Substitutions in a Minibinder for an Hpt Domain from Treponema

A phenylalanine on a surface helix of the target, with arginines and lysines close by, gives this binding site its character: an oily, aromatic patch set among positive charges. The target is an Hpt domain-containing protein from Treponema sp. Hpt domains relay phosphate groups in bacterial signaling. All structures and outcomes below are computed, and nothing here has been measured.

Target sequence: MTIRECYEKSGEDFNEVYERLLSEDRIIRFAIKFFETPEFSELEKALEEKNADAAFRAAHTFKGNALSMGFLVLAQKVSDIVELLRPRPSAEPGLDEALALFKDFKTEYERIKDIFQELQ

Starting binder sequence: MSLRERRRFRRRFRRAGRGSRRLQRRALRFFLGGYLPDIIRTLFRLLRRAANGNGDSKETAKKIVNAIDEIQDIIILLAIL

The phenylalanine is Phe30 of the target. In the starting model, the binder's Leu28, Phe31, Leu32, Tyr35, Ile74 and Leu77 surround it, while its Asp38, Glu70 and Asp73 pair with the target's Lys33, Arg26 and Arg29. Elsewhere the target is acidic, and the binder's Arg10, Arg14 and Arg21 sit near Glu12 and Glu16. The binder's Phe9 and Phe13 cover Val73, Gln76 and their neighbors. This starting design is the first current lead.

The first mutant carries phenylalanine 44 to alanine, on binder helix 2. The substitution is predicted to leave affinity for the target about as it is, and the lead stands. Neither Phe44 nor Ala44 has a steady contact with the target, so losing a large aromatic ring here probably removes nothing from the interface.

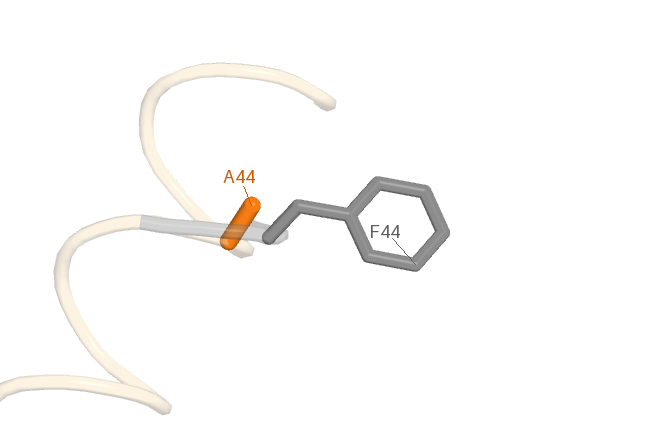
Phenylalanine 44 to alanine on the binder, with the old side chain gray and the new one orange; target residues would be blue, but none is close enough to be drawn. Here and below, any dashes link polar atoms that lie close in one sampled model; the description keeps to bonds found in a majority of the models.

The next mutant carries leucine 81 to alanine, at the binder's C-terminal end. The sequence containing it is predicted to bind the target far more loosely, and the lead is kept. Leu81 only grazes the target's Arg20, yet with Ala81 the model no longer settles on a reliable placement. So slight a contact does not explain so large a loss.

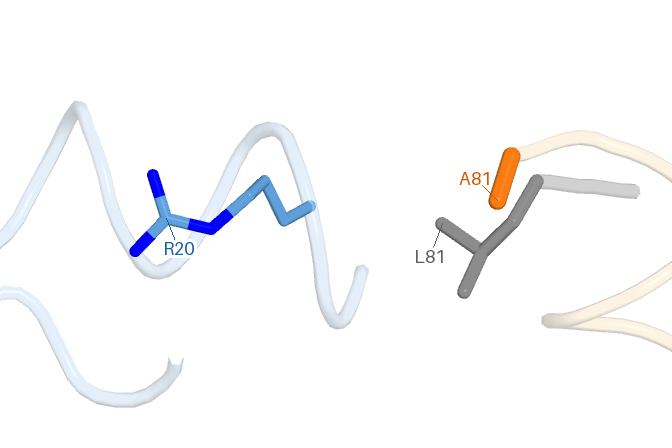
Leucine 81 to alanine on the binder, near Arg20 of the target.

Glutamate 70 to arginine, on binder helix 3, is tried alone. Once it is introduced, the binder becomes a much weaker binder by prediction, and it is set aside. Glu70 forms a salt bridge with the target's Arg29. Arg70 would put positive charge beside positive charge, which probably contributes to the loss of a dependable pose.

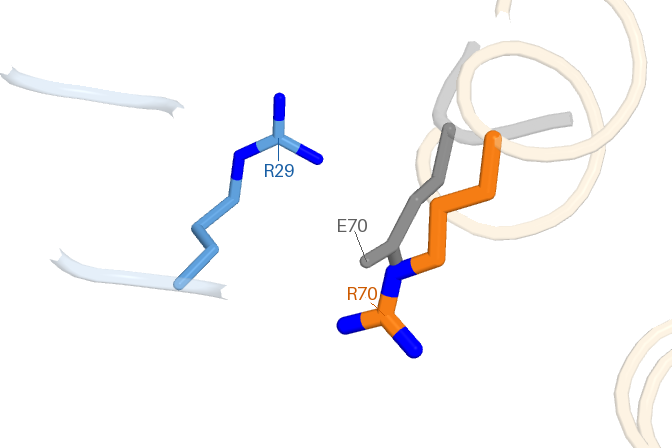
Glutamate 70 to arginine on the binder, laid onto the earlier design's pose, beside Arg29 of the target.

Another mutant combines arginine 10 to alanine, asparagine 66 to aspartate and isoleucine 80 to arginine. In the computational screen, the trio is predicted to weaken binding severely, and the lead is unchanged. Arg10 had packed on the target's Glu12, Asp13 and Leu72 and formed salt bridges with Glu12 and Glu16; Asn66 had no steady contact, and Ile80 only brushed Leu22. None of the new side chains is placed with confidence. Losing the charge of Arg10 may matter most, but the three changes cannot be separated here.

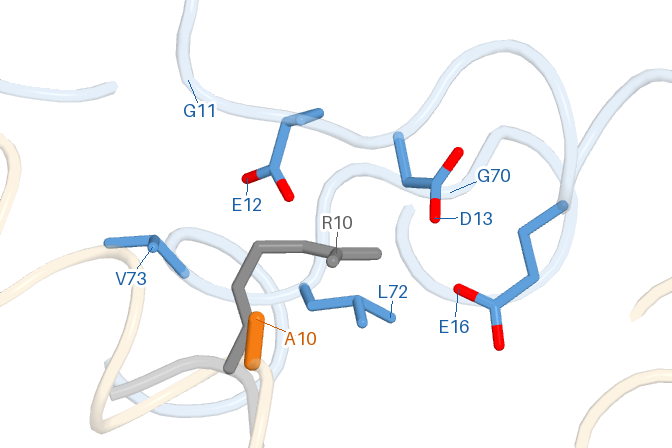
Arginine 10 to alanine on the binder, near Glu12, Asp13, Glu16 and Leu72 of the target.

Tyrosine 35 to tryptophan, asparagine 66 to aspartate and glutamate 70 to threonine come together in the next mutant. Predicted binding to the target is, tentatively, much reduced, and the lead stays. Tyr35 had packed on the target's Phe30 and Lys33, and Glu70 had paired with Arg29; the mutant has no trustworthy pose. Threonine has no charge to offer Arg29, a plausible cause, though the mutant does not isolate it.

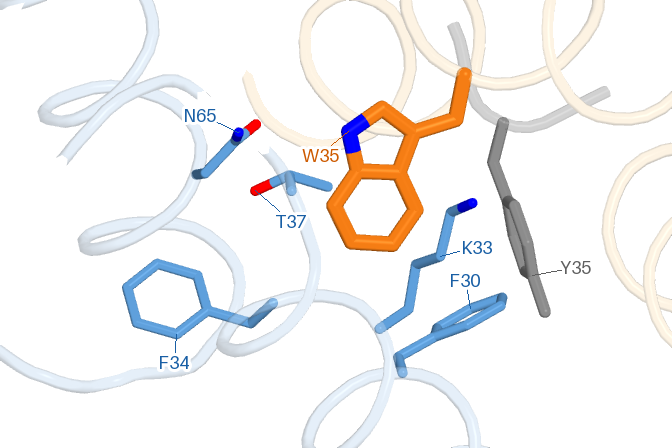
Tyrosine 35 to tryptophan on the binder, near Phe30, Lys33, Phe34, Thr37 and Asn65 of the target.

A further mutant joins arginine 14 to lysine, tyrosine 35 to tryptophan and isoleucine 80 to arginine. Assessed together, they give a binder predicted to outperform the current lead, and all three are carried forward. Lys14 keeps the salt bridge with the target's Glu16 and the packing on Leu72, Trp35 still packs on Phe30 and Lys33, and Arg80 now packs on Leu22. The binder's Arg21 gains a salt bridge with Glu19, while Phe13 loses Ser79 and Phe31 loses Phe30. Tryptophan offers a broader aromatic face to Phe30, which may help, but credit belongs to the set. Two of these substitutions also appeared in the failed combinations above, so neither need be harmful in itself.

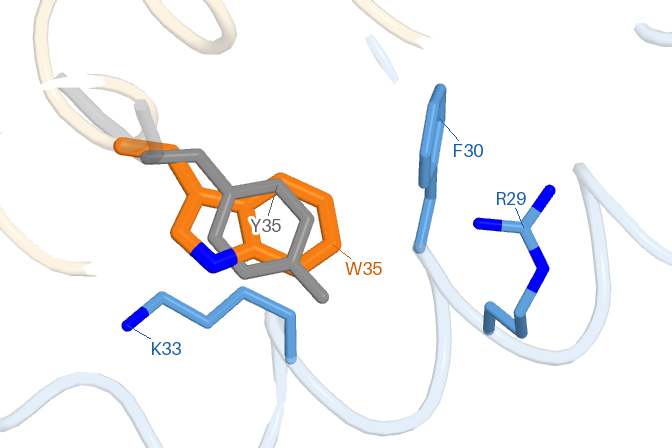
Tyrosine 35 to tryptophan on the binder, near Arg29, Phe30 and Lys33 of the target.

Position 10 is now changed alone, arginine 10 to leucine. The substitution is predicted to weaken affinity for the target greatly, and it is not kept. Arg10 packs on the target's Glu12, Asp13 and Leu72 and pairs with Glu12 and Glu16. Leucine is large enough to pack but carries no charge, so the acidic residues probably lose their partner. The model gives no firm placement for the mutant.

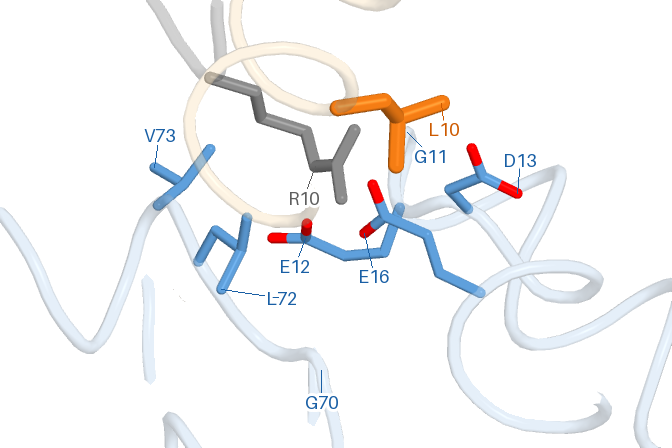
Arginine 10 to leucine on the binder, laid onto the earlier design's pose, near Glu12, Asp13, Glu16 and Leu72 of the target.

Arginine 18 to isoleucine falls in the loop between binder helices 1 and 2. The sequence containing it is predicted to bind the target far more loosely, so Arg18 remains. That arginine hydrogen-bonds to the target's Ser79 and forms a salt bridge with Asp80. Isoleucine can do neither with its side chain, and this loss of polarity may be why no convincing pose survives.

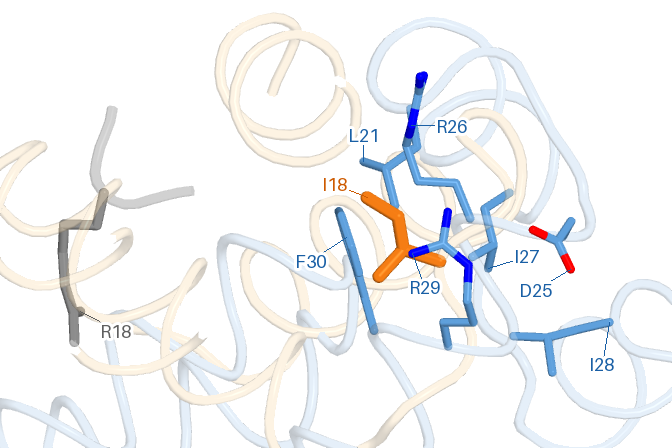
Arginine 18 to isoleucine on the binder, laid onto the earlier design's pose, with Leu21, Arg26, Arg29 and Phe30 among the target residues drawn.

Next comes glutamine 24 to histidine, on binder helix 2. Once it is introduced, the binder becomes, by prediction, a far weaker one, and the lead is retained. Gln24 hydrogen-bonds to the target's Arg20 and packs on Arg20, Leu67 and Leu72. Histidine is also polar, yet the model finds no secure arrangement for it; the contacts do not say why.

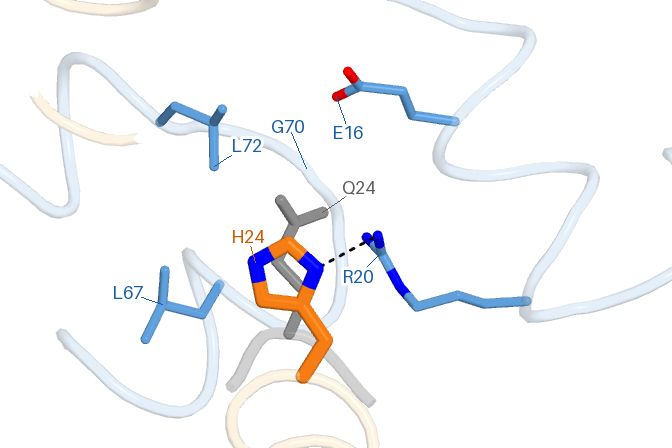
Glutamine 24 to histidine on the binder, near Glu16, Arg20, Leu67 and Leu72 of the target.

Phenylalanine 9 to isoleucine alters binder helix 1. In the computational screen, it is predicted to strengthen binding, and Ile9 joins the lead. The new side chain packs on the target's Val73 and Gln76, just as Phe9 did. Nearby, the binder's Phe13 gains Ser79 but gives up Leu67 and Leu72. A smaller apolar side chain evidently suffices in the model, though the contacts do not show why it does better.

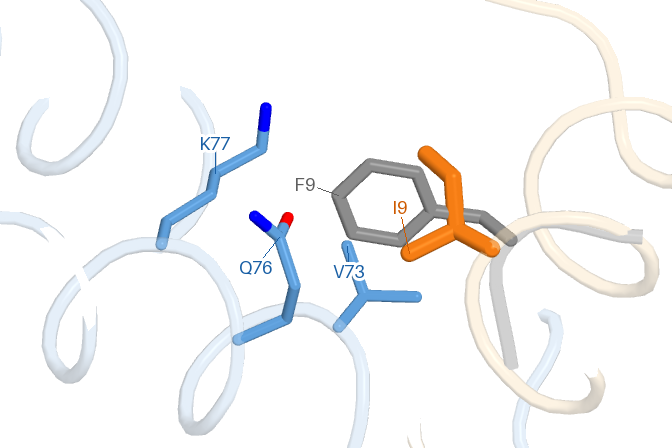
Phenylalanine 9 to isoleucine on the binder, near Val73, Gln76 and Lys77 of the target.

Phenylalanine 31 to tyrosine adds one hydroxyl group on binder helix 2. Predicted binding to the target is, tentatively, reduced, and Phe31 stays. In the lead it packs on the target's Lys33, Asn65 and Ser68. Tyr31 keeps Asn65 and Ser68, adds Met69, loses Lys33, and hydrogen-bonds to the backbone of Phe30 and Phe34. Those new bonds do not pay off in the prediction, perhaps because burying a polar hydroxyl has its own cost.

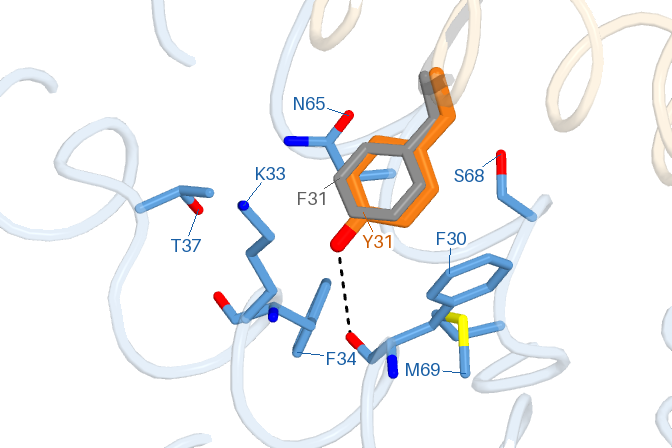
Phenylalanine 31 to tyrosine on the binder, near Phe30, Phe34, Asn65, Ser68 and Met69 of the target.

Leucine 3 to histidine, arginine 18 to glutamine and leucine 81 to tyrosine are then made at once. Assessed as a set, they give a binder predicted to underperform the current lead by a wide margin, and none is adopted. Leu3 had lightly touched the target from Glu8 to Gly11; His3 hydrogen-bonds to the backbone of Lys9 and packs on Gly11. Gln18 hydrogen-bonds to Lys63 and Ser79 but gives up the salt bridge with Asp80. Tyr81 packs on Arg20 and hydrogen-bonds to its backbone. The binder's Arg25 and Phe31 also gain packing, while Arg10 loses Glu12. These mostly richer contacts do not explain the poor result.

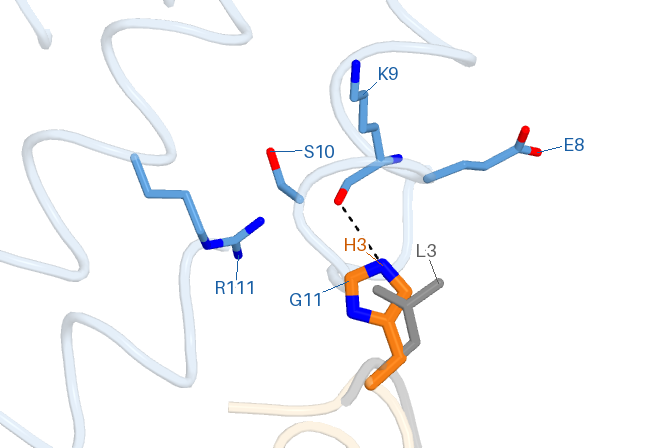
Leucine 3 to histidine on the binder, near Glu8, Lys9, Ser10, Gly11 and Arg111 of the target.

The following mutant holds leucine 3 to glycine, arginine 10 to alanine and leucine 77 to threonine. Together they are predicted to weaken affinity for the target greatly, and the lead stands. Leu3 had touched the target only lightly, but Arg10 had held Glu12 and Glu16, and Leu77 had packed on Arg26 and Phe30. The pose is no longer dependable. Removing charge at 10 and apolar bulk at 77 may both contribute, and their shares are unknown.

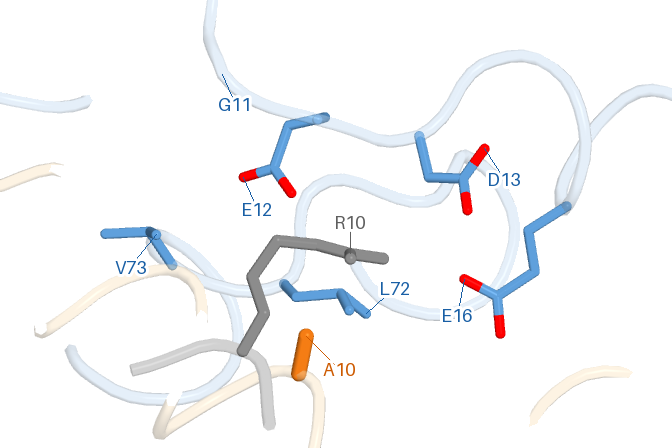
Arginine 10 to alanine on the binder, near Glu12, Asp13, Glu16 and Leu72 of the target.

Lysine 62 to arginine sits on binder helix 3. The sequence containing it is predicted to bind the target with about unchanged tightness, so it is not carried forward. Neither side chain has a steady contact with the target, and the positive charge is the same.

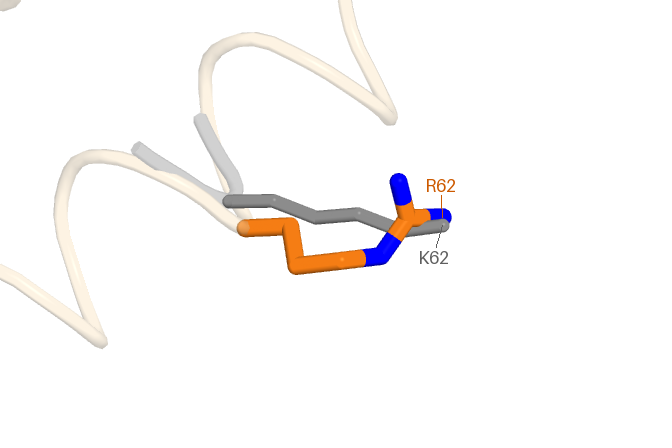
Lysine 62 to arginine on the binder, with no target residue close enough to be drawn.

Arginine 18 to glutamine returns, now with arginine 21 to lysine and threonine 42 to glutamate. Once these are introduced, the binder becomes a tighter binder by prediction, and all three enter the lead. Arg18 had sat close to the target's Lys63, a like charge; Gln18 hydrogen-bonds to Lys63 and Ser79 instead, at the cost of the salt bridge with Asp80. Lys21 keeps the salt bridge with Glu19 and packs on Glu16, Gln24 gains a hydrogen bond to Glu16, and position 42 has no steady contact before or after. Relief from the like charge at Lys63 may help, but the gain belongs to the group.

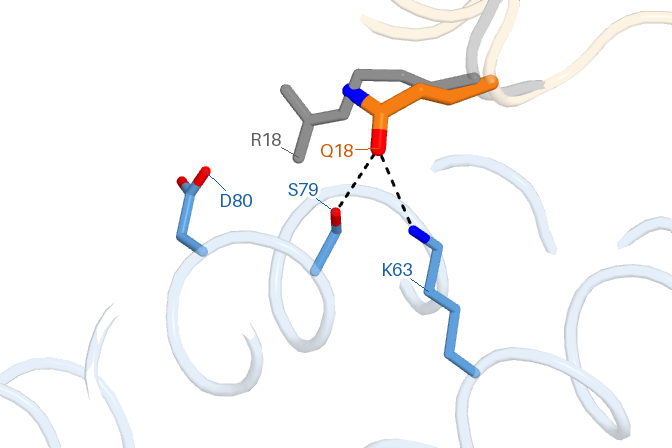
Arginine 18 to glutamine on the binder, near Lys63, Ser79 and Asp80 of the target.

Arginine 6 to tryptophan, arginine 25 to aspartate and phenylalanine 31 to valine form another mutant. In the computational screen, they are predicted to weaken binding severely, and the lead is kept. Arg6 had paired with the target's Glu108 and packed on Val73 and Arg111; Trp6 packs on all three and hydrogen-bonds to Glu108, but the salt bridge is gone. Asp25, like Arg25, only skims Arg20. Val31 loses Lys33 and merely grazes Gly64, Asn65 and Ser68. Contacts made by the binder's Arg10, Lys21 and Gln24 thin out as well. Valine's smaller size may leave the site poorly filled, though no single change can be blamed.

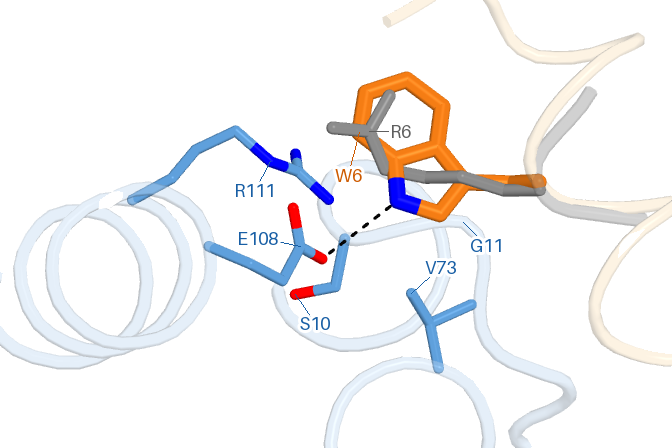
Arginine 6 to tryptophan on the binder, near Ser10, Gly11, Val73, Glu108 and Arg111 of the target.

Aspartate 38 to glutamate keeps the charge and lengthens the side chain on binder helix 2. Predicted binding to the target is, tentatively, improved, and Glu38 becomes part of the lead. In the lead before it, Asp38 only lightly touches the target's Lys33; Glu38 forms a salt bridge with it. The longer reach probably helps. The binder's Leu28 also gains Phe30 and Phe31 gains Phe34, while Arg80 loses Leu22.

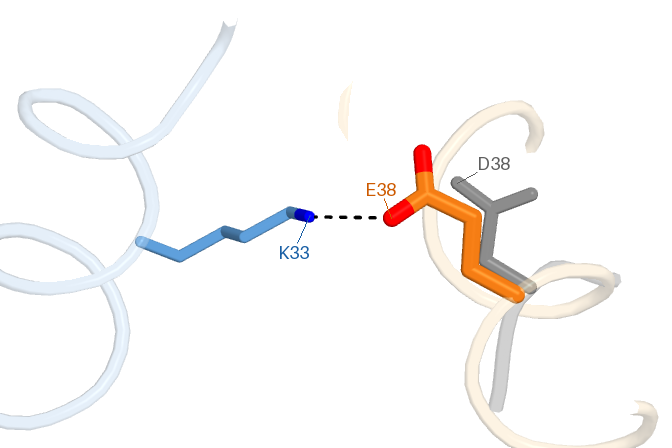
Aspartate 38 to glutamate on the binder, near Lys33 of the target.

This mutant is the best design overall, predicted to bind far better than the starting one. It differs from the start by Ile9, Lys14, Gln18, Lys21, Trp35, Glu38, Glu42 and Arg80.

Best binder sequence: MSLRERRRIRRRFKRAGQGSKRLQRRALRFFLGGWLPEIIRELFRLLRRAANGNGDSKETAKKIVNAIDEIQDIIILLARL

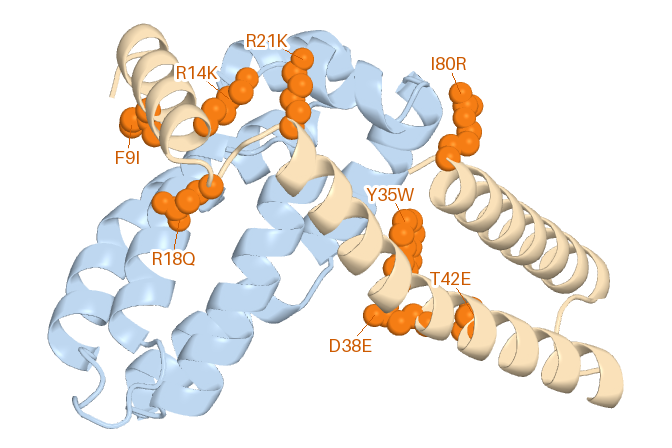
The whole complex, with the target pale blue, the binder pale orange, and the side chains that differ from the start shown as orange spheres.

What this target wants, as far as the predictions go, is a binder whose charges mirror its own around an apolar core. Around Phe30 and Lys33, they favor apolar and aromatic side chains: Leu28, Phe31, Leu32, Trp35, Ile74 and Leu77. At 31, phenylalanine is favored over tyrosine, and valine appears only in a poor combination. Beside this core, acidic side chains suit the target's basic residues: Glu38 for Lys33, and Glu70 and Asp73 for Arg29, with Asp73 also meeting Arg26. Reversing the charge at 70 is best avoided.

Toward the target's Glu12, Glu16 and Glu19, the predictions favor positive charge at 10, 14 and 21. Arginine 10 looks especially important: leucine fails there alone, and alanine fails in both combinations that include it. Lysine serves at 14 and 21 within improved sets. Arg6 faces Glu108, but its importance is not isolated. Gln24 is worth keeping, since histidine does badly there. At 18, a polar side chain is favored over isoleucine, and glutamine works in one combination though not in another. Near Val73 and Gln76, isoleucine 9 is enough. Leu81 deserves caution despite its slight contact, whereas positions 44 and 62 tolerate the single changes tried.